User: The target is the HTH iclR-type domain-containing protein from Sphingopyxis.

Target sequence: MFDPDREKPSADYLLRAMAIMKSMDAGANLISEISYATALPVTTVIRTAAILADDRIIKATLVGSDVELSFIRRGLPLQP

Starting nanobody, numbered sequentially: EVQLVESGGGLVQPGGSLRLSCAASGRTDSIQAMAWFRQAPGQEREFVAGISWNGGDTLYADSVRGRFTNSRDNSKNTLYLQMNSLRAEDTAVYYCAAGIIPYPNLWGDAELYQYWGQGTLVTVSS

In silico complex, binder last:
């Protein structure tokens, strides 16, 4: 059973999360595109994305038959 | 921070029917799929039925196809499992699960679901 209240992320999780977020910055935002761009299995992308979403780093939105990951703009003050 | 609460379990005779409910609350905006799993004593959890959060796509395990129907009430964030023609082999604790799984062929992988209910017991016995 997946536990979203995990302790501090492992080095393996951090590397996967960074790869996913880098691919998103490069324009690969659908789970299928991220899997292809990072060479991570789709299941690994889903599991890593679930942790990122639970930590409020990203959100997931249905787009056609896939899911788009996007960064959550955390409550940063409105600046300049 | 999504909570899932199952209800509707109970004792029923073979051939009978039950309807399970799973109410979702909290931050449901990232959920893309919900599913029912079940676990009998001494067995691993098995996939029963899945449904897309928004689209109405459904998938059923072969053992329940034609007897069980998944449905969603969009206004209540509630998943239902209508179970008809129940058999002794359907006896199990039924769990509701939710996650961000876009592809129906992966809905059967319990490790992909990030949110789980506490379970509701269904007993089918004469």
């Amino acid at each position: 059973m997946f536990d979203p209240d995990r302790e501090k992320p492992s080095a393996d999780y951090l590397l996967r999360a960074m790869a996913i977020m880098k691919s998103m910055d490069a324009g690969a935002n659908l789970i299928s595109e991220i899997s292809y761009a990072t060479a991570l299995p789709v299941t690994t992308v889903i599991r890593t994305a679930a942790i990122l979403a639970d930590d409020r780093i990203i959100k997931a939105t249905l787009v056609g038959s896939d899911v788009e990951l996007s960064f959550i703009r955390r409550g940063l003050p409105l600046q300049p | 921070e999504v909570q899932l609460v199952e209800s509707g379990g109970g004792l029923v005779q073979p051939g009978g029917s039950l309807r399970l409910s799973c109410a979702a609350s909290g931050r449901t905006d990232s959920i893309q799929a919900m599913a029912w799993f079940r676990q009998a004593p001494g067995q691993e959890r098995e996939f029963v039925a899945g449904i897309s959060w928004n689209g109405g796509d459904t998938l059923y395990a072969d053992s329940v196809r034609g007897r069980f129907t998944n449905s969603r009430d969009n206004s209540k964030n509630t998943l239902y499992l209508q179970m008809n023609s129940l058999r002794a082999e359907d006896t199990a604790v039924y769990y509701c699960a939710a996650g961000i799984i876009p592809y129906p062929n992966l809905w059967g992988d319990a490790e992909l679901y990030q949110y789980w209910g506490q379970g509701t017991l269904v007993t089918v016995s004469s």

Model: All structures and binding outcomes here are computed predictions, not assay measurements.

User: The binder's Tyr103, in CDR3, contacts target Ile31, Val42 and Asp66 and hydrogen-bonds to Asp66 and the Ser32 backbone. How would Y103F fare?

Model: Likely on par with the starting sequence, which remains the parent. Phenylalanine keeps only the packing against Val42 and Asp66, so the hydroxyl seems dispensable.

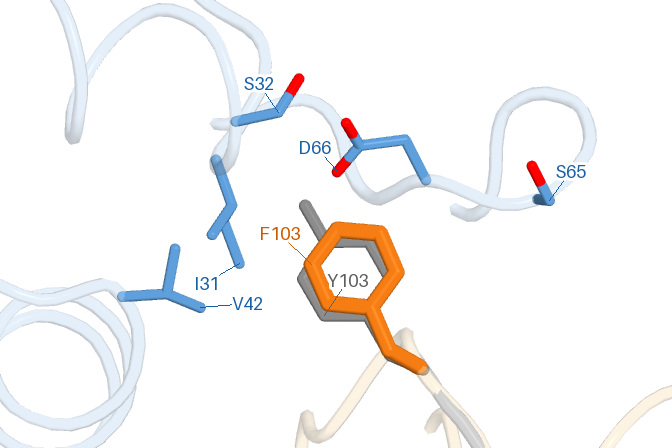
Y103F near target Ser32, Val42 and Asp66, with the old side chain gray, the new one orange and target residues blue. Only one of the repeated predictions is pictured each time, with dashes for its possible hydrogen bonds; some don't hold up in repeat predictions, and the text doesn't count them.

User: Leu106 in CDR3 rests on target Thr43. Is the L106V variant predicted to bind less well?

Model: Yes, weaker binding is predicted, and the variant has no reliable placement. Valine may be too short to cover Thr43.

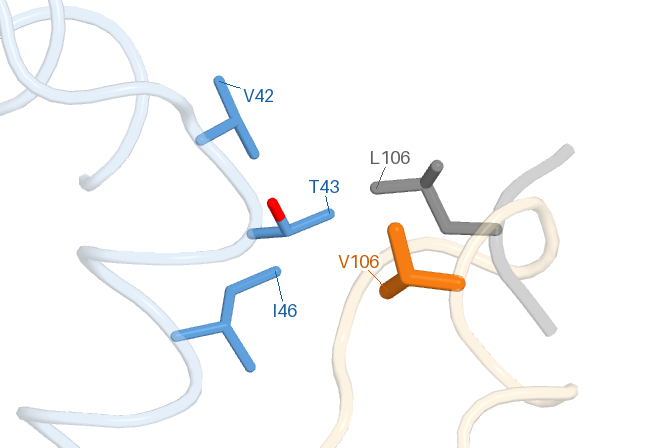
L106V near target Val42, Thr43 and Ile46.

User: Ile101 in CDR3 grazes target Ile46. Would I101T improve on the parent sequence?

Model: No, it is predicted to be a lateral change. Threonine also just brushes Ile46, suggesting this position contributes little.

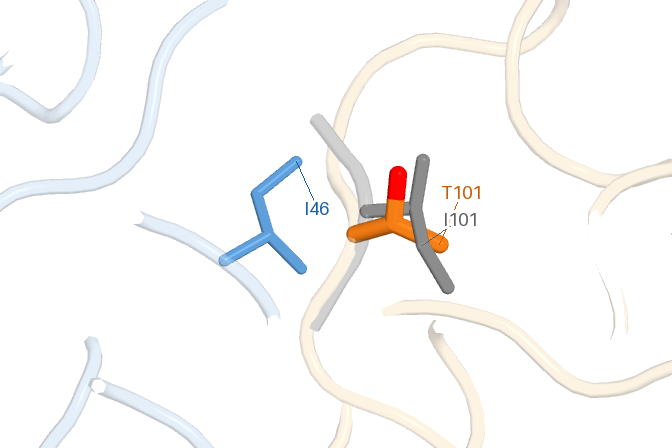
I101T near target Ile46.

User: In CDR1, Ser30 hydrogen-bonds to the target's Ala60 backbone. Gln32 bonds to the Ala60 and Leu62 backbones and contacts Leu62 and Val67. How would S30N+Q32T fare?

Model: Likely far better, and it becomes the parent sequence. Asn30 keeps the Ala60 bond and adds packing against target Ala53 and Lys59. Thr32 loses its hydrogen bonds but stays against Leu62 and Val67, and binder Asn54 now reaches Leu62. A snugger fit along this target strand is plausible, though neither substitution can be credited alone.

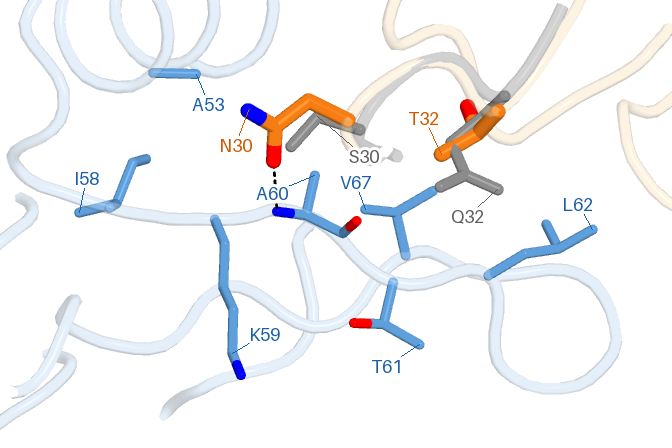
S30N+Q32T near target Ala53, Lys59, Ala60, Leu62 and Val67.

User: Binder Tyr103 still touches target Ser32, Val42 and Asp66. Is Y103R expected to bind less well than the new parent?

Model: Yes, weaker binding is expected. Arginine only skims target Val42 and Ser65 and forms no salt bridge with Asp66. A long, flexible, charged chain probably fits here less well than a ring.

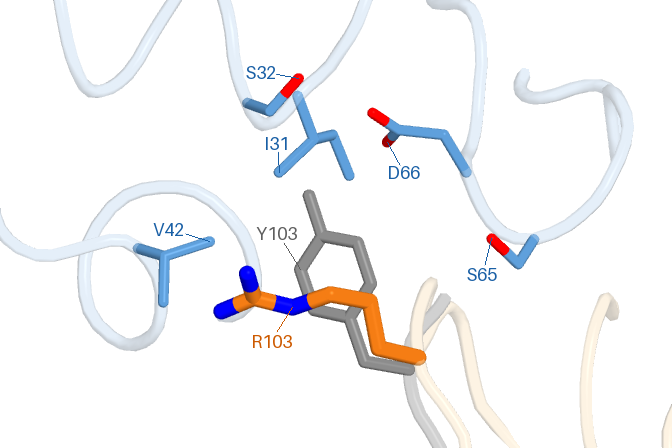
Y103R near target Val42, Ser65 and Asp66.

User: Ile100 in CDR3 lies against target Ala60. Would swapping in I100R help?

Model: No, a large setback is predicted, with no dependable binding arrangement. This alanine-rich patch probably offers neither room nor a partner for a bulky positive charge.

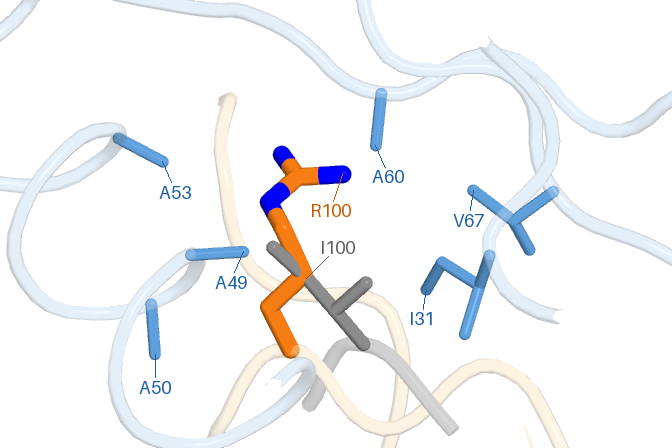
I100R near target Ala49, Ala50, Ala53 and Ala60.

User: With binder Tyr103 against target Ser32, Val42 and Asp66, and Leu106 against Thr43, how would Y103N+L106F fare?

Model: Likely level with the parent sequence. Asn103 retains only a faint contact with target Ser65, while Phe106 covers both Val42 and Thr43. The new ring may compensate for the lost one, but the effects cannot be separated.

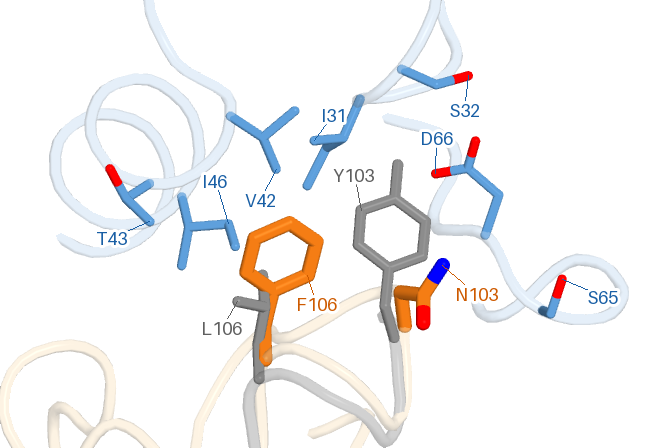
Y103N+L106F near target Val42, Thr43, Ser65 and Asp66.

User: Binder Thr32 sits on target Leu62 and Val67. Is the T32I variant predicted to bind less well?

Model: No, comparable binding is predicted. Isoleucine additionally reaches target Ala60 and Thr61, to no evident benefit. Either branched side chain seems to cover this hydrophobic spot adequately.

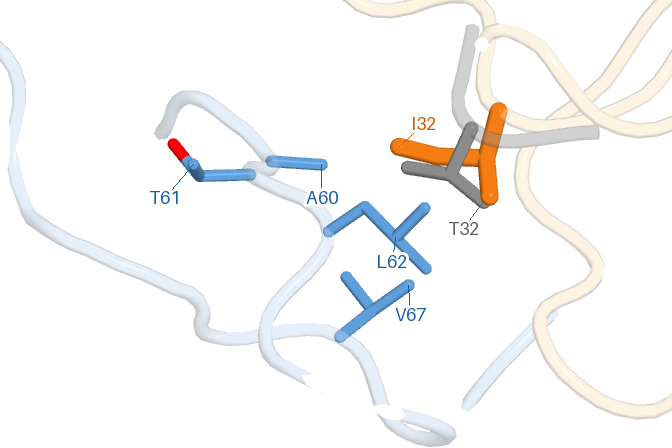
T32I near target Ala60, Thr61, Leu62 and Val67.

User: Binder Asn30 contacts target Ala53 and Lys59 and bonds to the Ala60 backbone. Would N30W be an improvement?

Model: No, a predicted setback. Tryptophan keeps only Ala53, although binder Ile100 gains target Ala49 and Ala50. Bulk apparently cannot replace a compact polar group bonded to the strand.

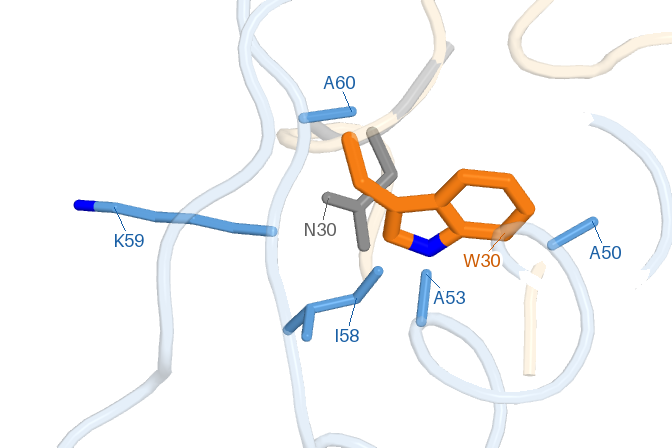
N30W near target Ala53, Lys59 and Ala60.

User: Tyr115 in CDR3 hydrogen-bonds to target Asp54. How would Y115K fare?

Model: Likely about the same. Despite its complementary charge, lysine makes no lasting target contact, and binder Tyr103 shifts from target Val42 to Ser65. The Asp54 bond appears nonessential.

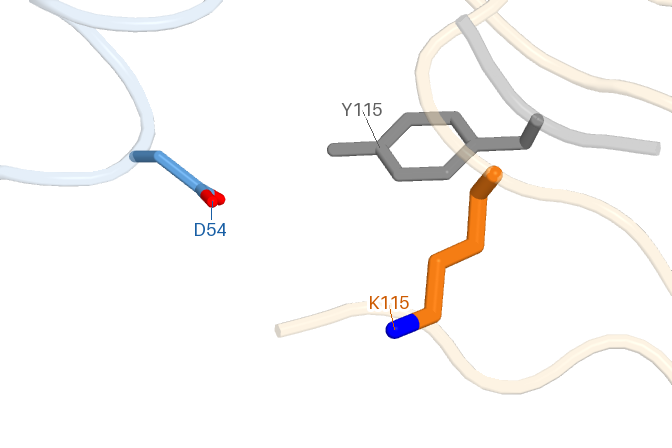
Y115K near target Asp54.

User: The parent's Tyr103 touches target Val42 and bonds to Ser32 and Asp66. Is Y103H expected to bind less well?

Model: No, similar binding is expected. Histidine leans on Asp66 and hydrogen-bonds to the target's Ser65 backbone, including through its own backbone. These contacts may offset those lost.

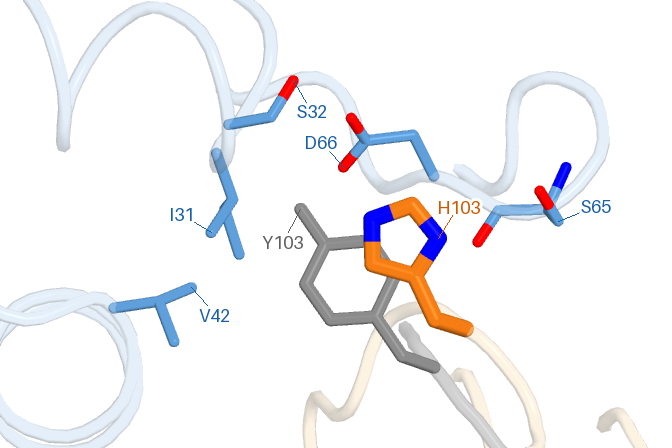
Y103H near target Ser32, Val42, Ser65 and Asp66.

User: Binder Asn30 engages target Ala53, Lys59 and Ala60, while Thr32 covers Leu62 and Val67. Would N30G+T32S improve matters?

Model: No, a setback is predicted. Gly30 hardly meets Ala60, and Ser32 of the binder keeps only Leu62. Together they probably leave too little side chain against the strand.

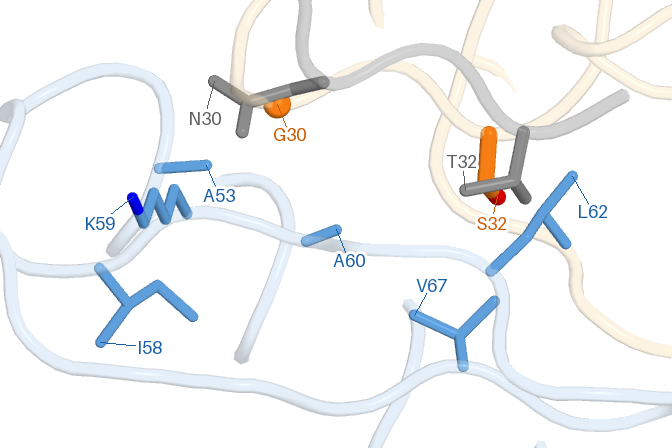
N30G+T32S near target Lys59, Ala60, Leu62 and Val67.

User: Pro102 in CDR3 nestles among target Ile31, Ile46, Asp66 and Val67. How would P102V fare?

Model: Likely worse than the parent sequence. Valine loses Ile46, and neighboring binder Tyr103 moves from target Val42 and Asp66 to Ser65. Proline's rigid ring may both fill the hollow and shape the loop.

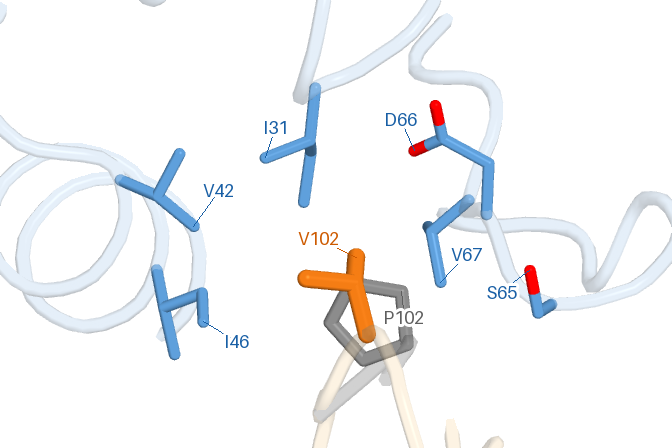
P102V near target Ile31, Ile46, Asp66 and Val67.

User: In CDR3, Glu111 grazes target Arg47, and Tyr113 grazes Phe2. Is the E111H+Y113K variant predicted to bind less well?

Model: Yes, much weaker binding is predicted, with no trustworthy placement. Such light contacts do not explain it. Added positive charge near Arg47 or a disturbed loop could be responsible.

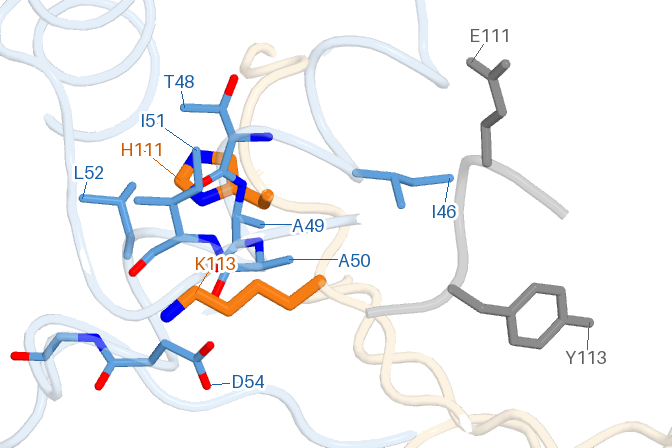
E111H+Y113K laid onto the parent's pose, near target Ile46, Ala50 and Asp54.

User: Binder Asn54, in CDR2, touches target Leu62. Would swapping in N54R help?

Model: No, the predicted change is lateral. Arginine finds no stable target contact, so this position seems peripheral.

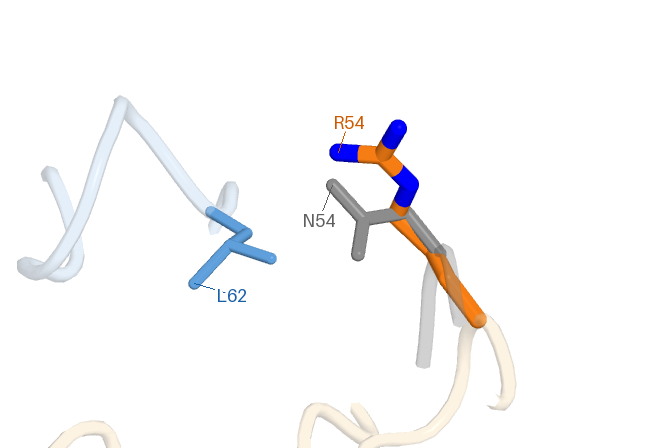
N54R near target Leu62.

User: Binder Tyr103 contacts target Val42 and bonds to Ser32 and Asp66. How would Y103F fare now that the parent carries S30N+Q32T?

Model: Likely better, and it becomes the parent sequence. Phenylalanine packs against target Ser32, Ser65 and Asp66 and makes a backbone-to-backbone hydrogen bond with Ser65. Histidine makes that bond without a gain, so the nonpolar ring may matter too. Y103F is neutral in the first round, suggesting its benefit depends on the altered CDR1.

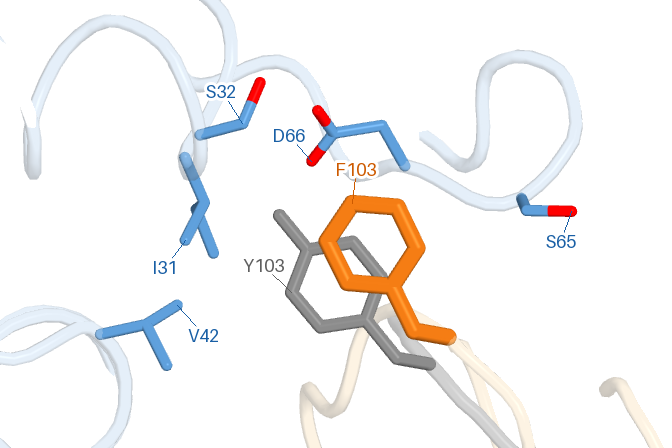
Y103F near target Ser32, Ser65 and Asp66.

User: Asp29 in CDR1 brushes target Ala60, and binder Tyr115 bonds to target Asp54. Is D29L+Y115D expected to bind less well?

Model: Yes, far weaker binding is expected, and no convincing arrangement emerges. Since lysine is tolerated at 115, the lost bond alone is an unlikely cause. Asp115 may repel target Asp54, or Leu29 may unsettle CDR1.

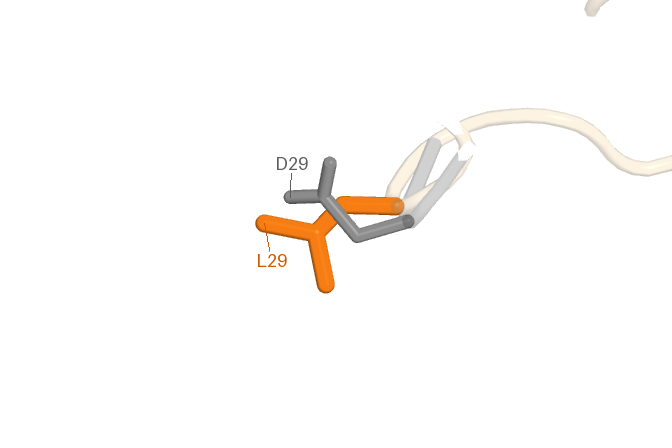
D29L laid onto the parent's pose, with no target residue close enough to draw.

User: Gln114 in CDR3 rests on target Ala50 and hydrogen-bonds to its backbone and to Asp54. Would Q114L improve on the parent sequence?

Model: Yes, a predicted improvement, and it is carried forward. Leucine gives up those bonds but packs against target Phe2, Pro4, Ala50 and Asp54, while binder Tyr115 also settles against Asp54. Covering this largely nonpolar patch seems worth more than the polar contacts.

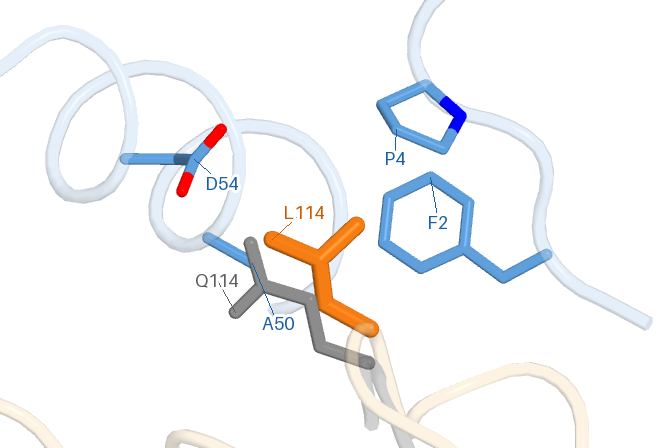
Q114L near target Phe2, Pro4, Ala50 and Asp54.

User: Which design comes out best overall?

Model: The one carrying S30N+Q32T+Y103F+Q114L. It has a confidently modelled interface and is predicted to bind far better than the starting nanobody.

Its sequence is: EVQLVESGGGLVQPGGSLRLSCAASGRTDNITAMAWFRQAPGQEREFVAGISWNGGDTLYADSVRGRFTNSRDNSKNTLYLQMNSLRAEDTAVYYCAAGIIPFPNLWGDAELYLYWGQGTLVTVSS

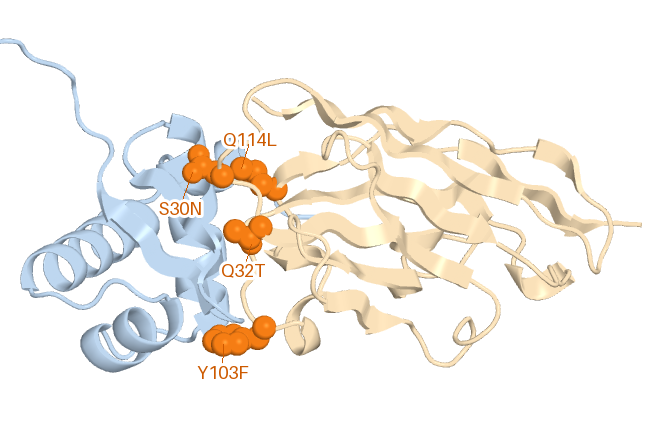
The final complex, with the target pale blue, the binder pale orange and side chains that differ from the start as orange spheres.

User: What does this target want from a binder?

Model: The predictions favor close, mostly nonpolar packing, supported by hydrogen bonds to the target's backbone. In CDR1, they favor a compact polar residue such as Asn30 bonding to target Ala60, with threonine or isoleucine at 32 over target Leu62 and Val67.

In CDR3, they favor Ile100 against target Ala60, Pro102 among target Ile31, Ile46 and Val67, Phe103 beside target Ser65 and Asp66, and Leu114 reaching target Phe2, Pro4 and Ala50. Binder Leu112, never varied, covers target Thr43, Ile46 and Arg47. Binder positions 54 and 101 look more forgiving.

They disfavor arginine at binder positions 100 and 103, tryptophan at 30, valine at 102 or 106, and shrinking 30 and 32 together. E111H+Y113K and D29L+Y115D are also best avoided as pairs, since it is unclear which substitution does the predicted harm.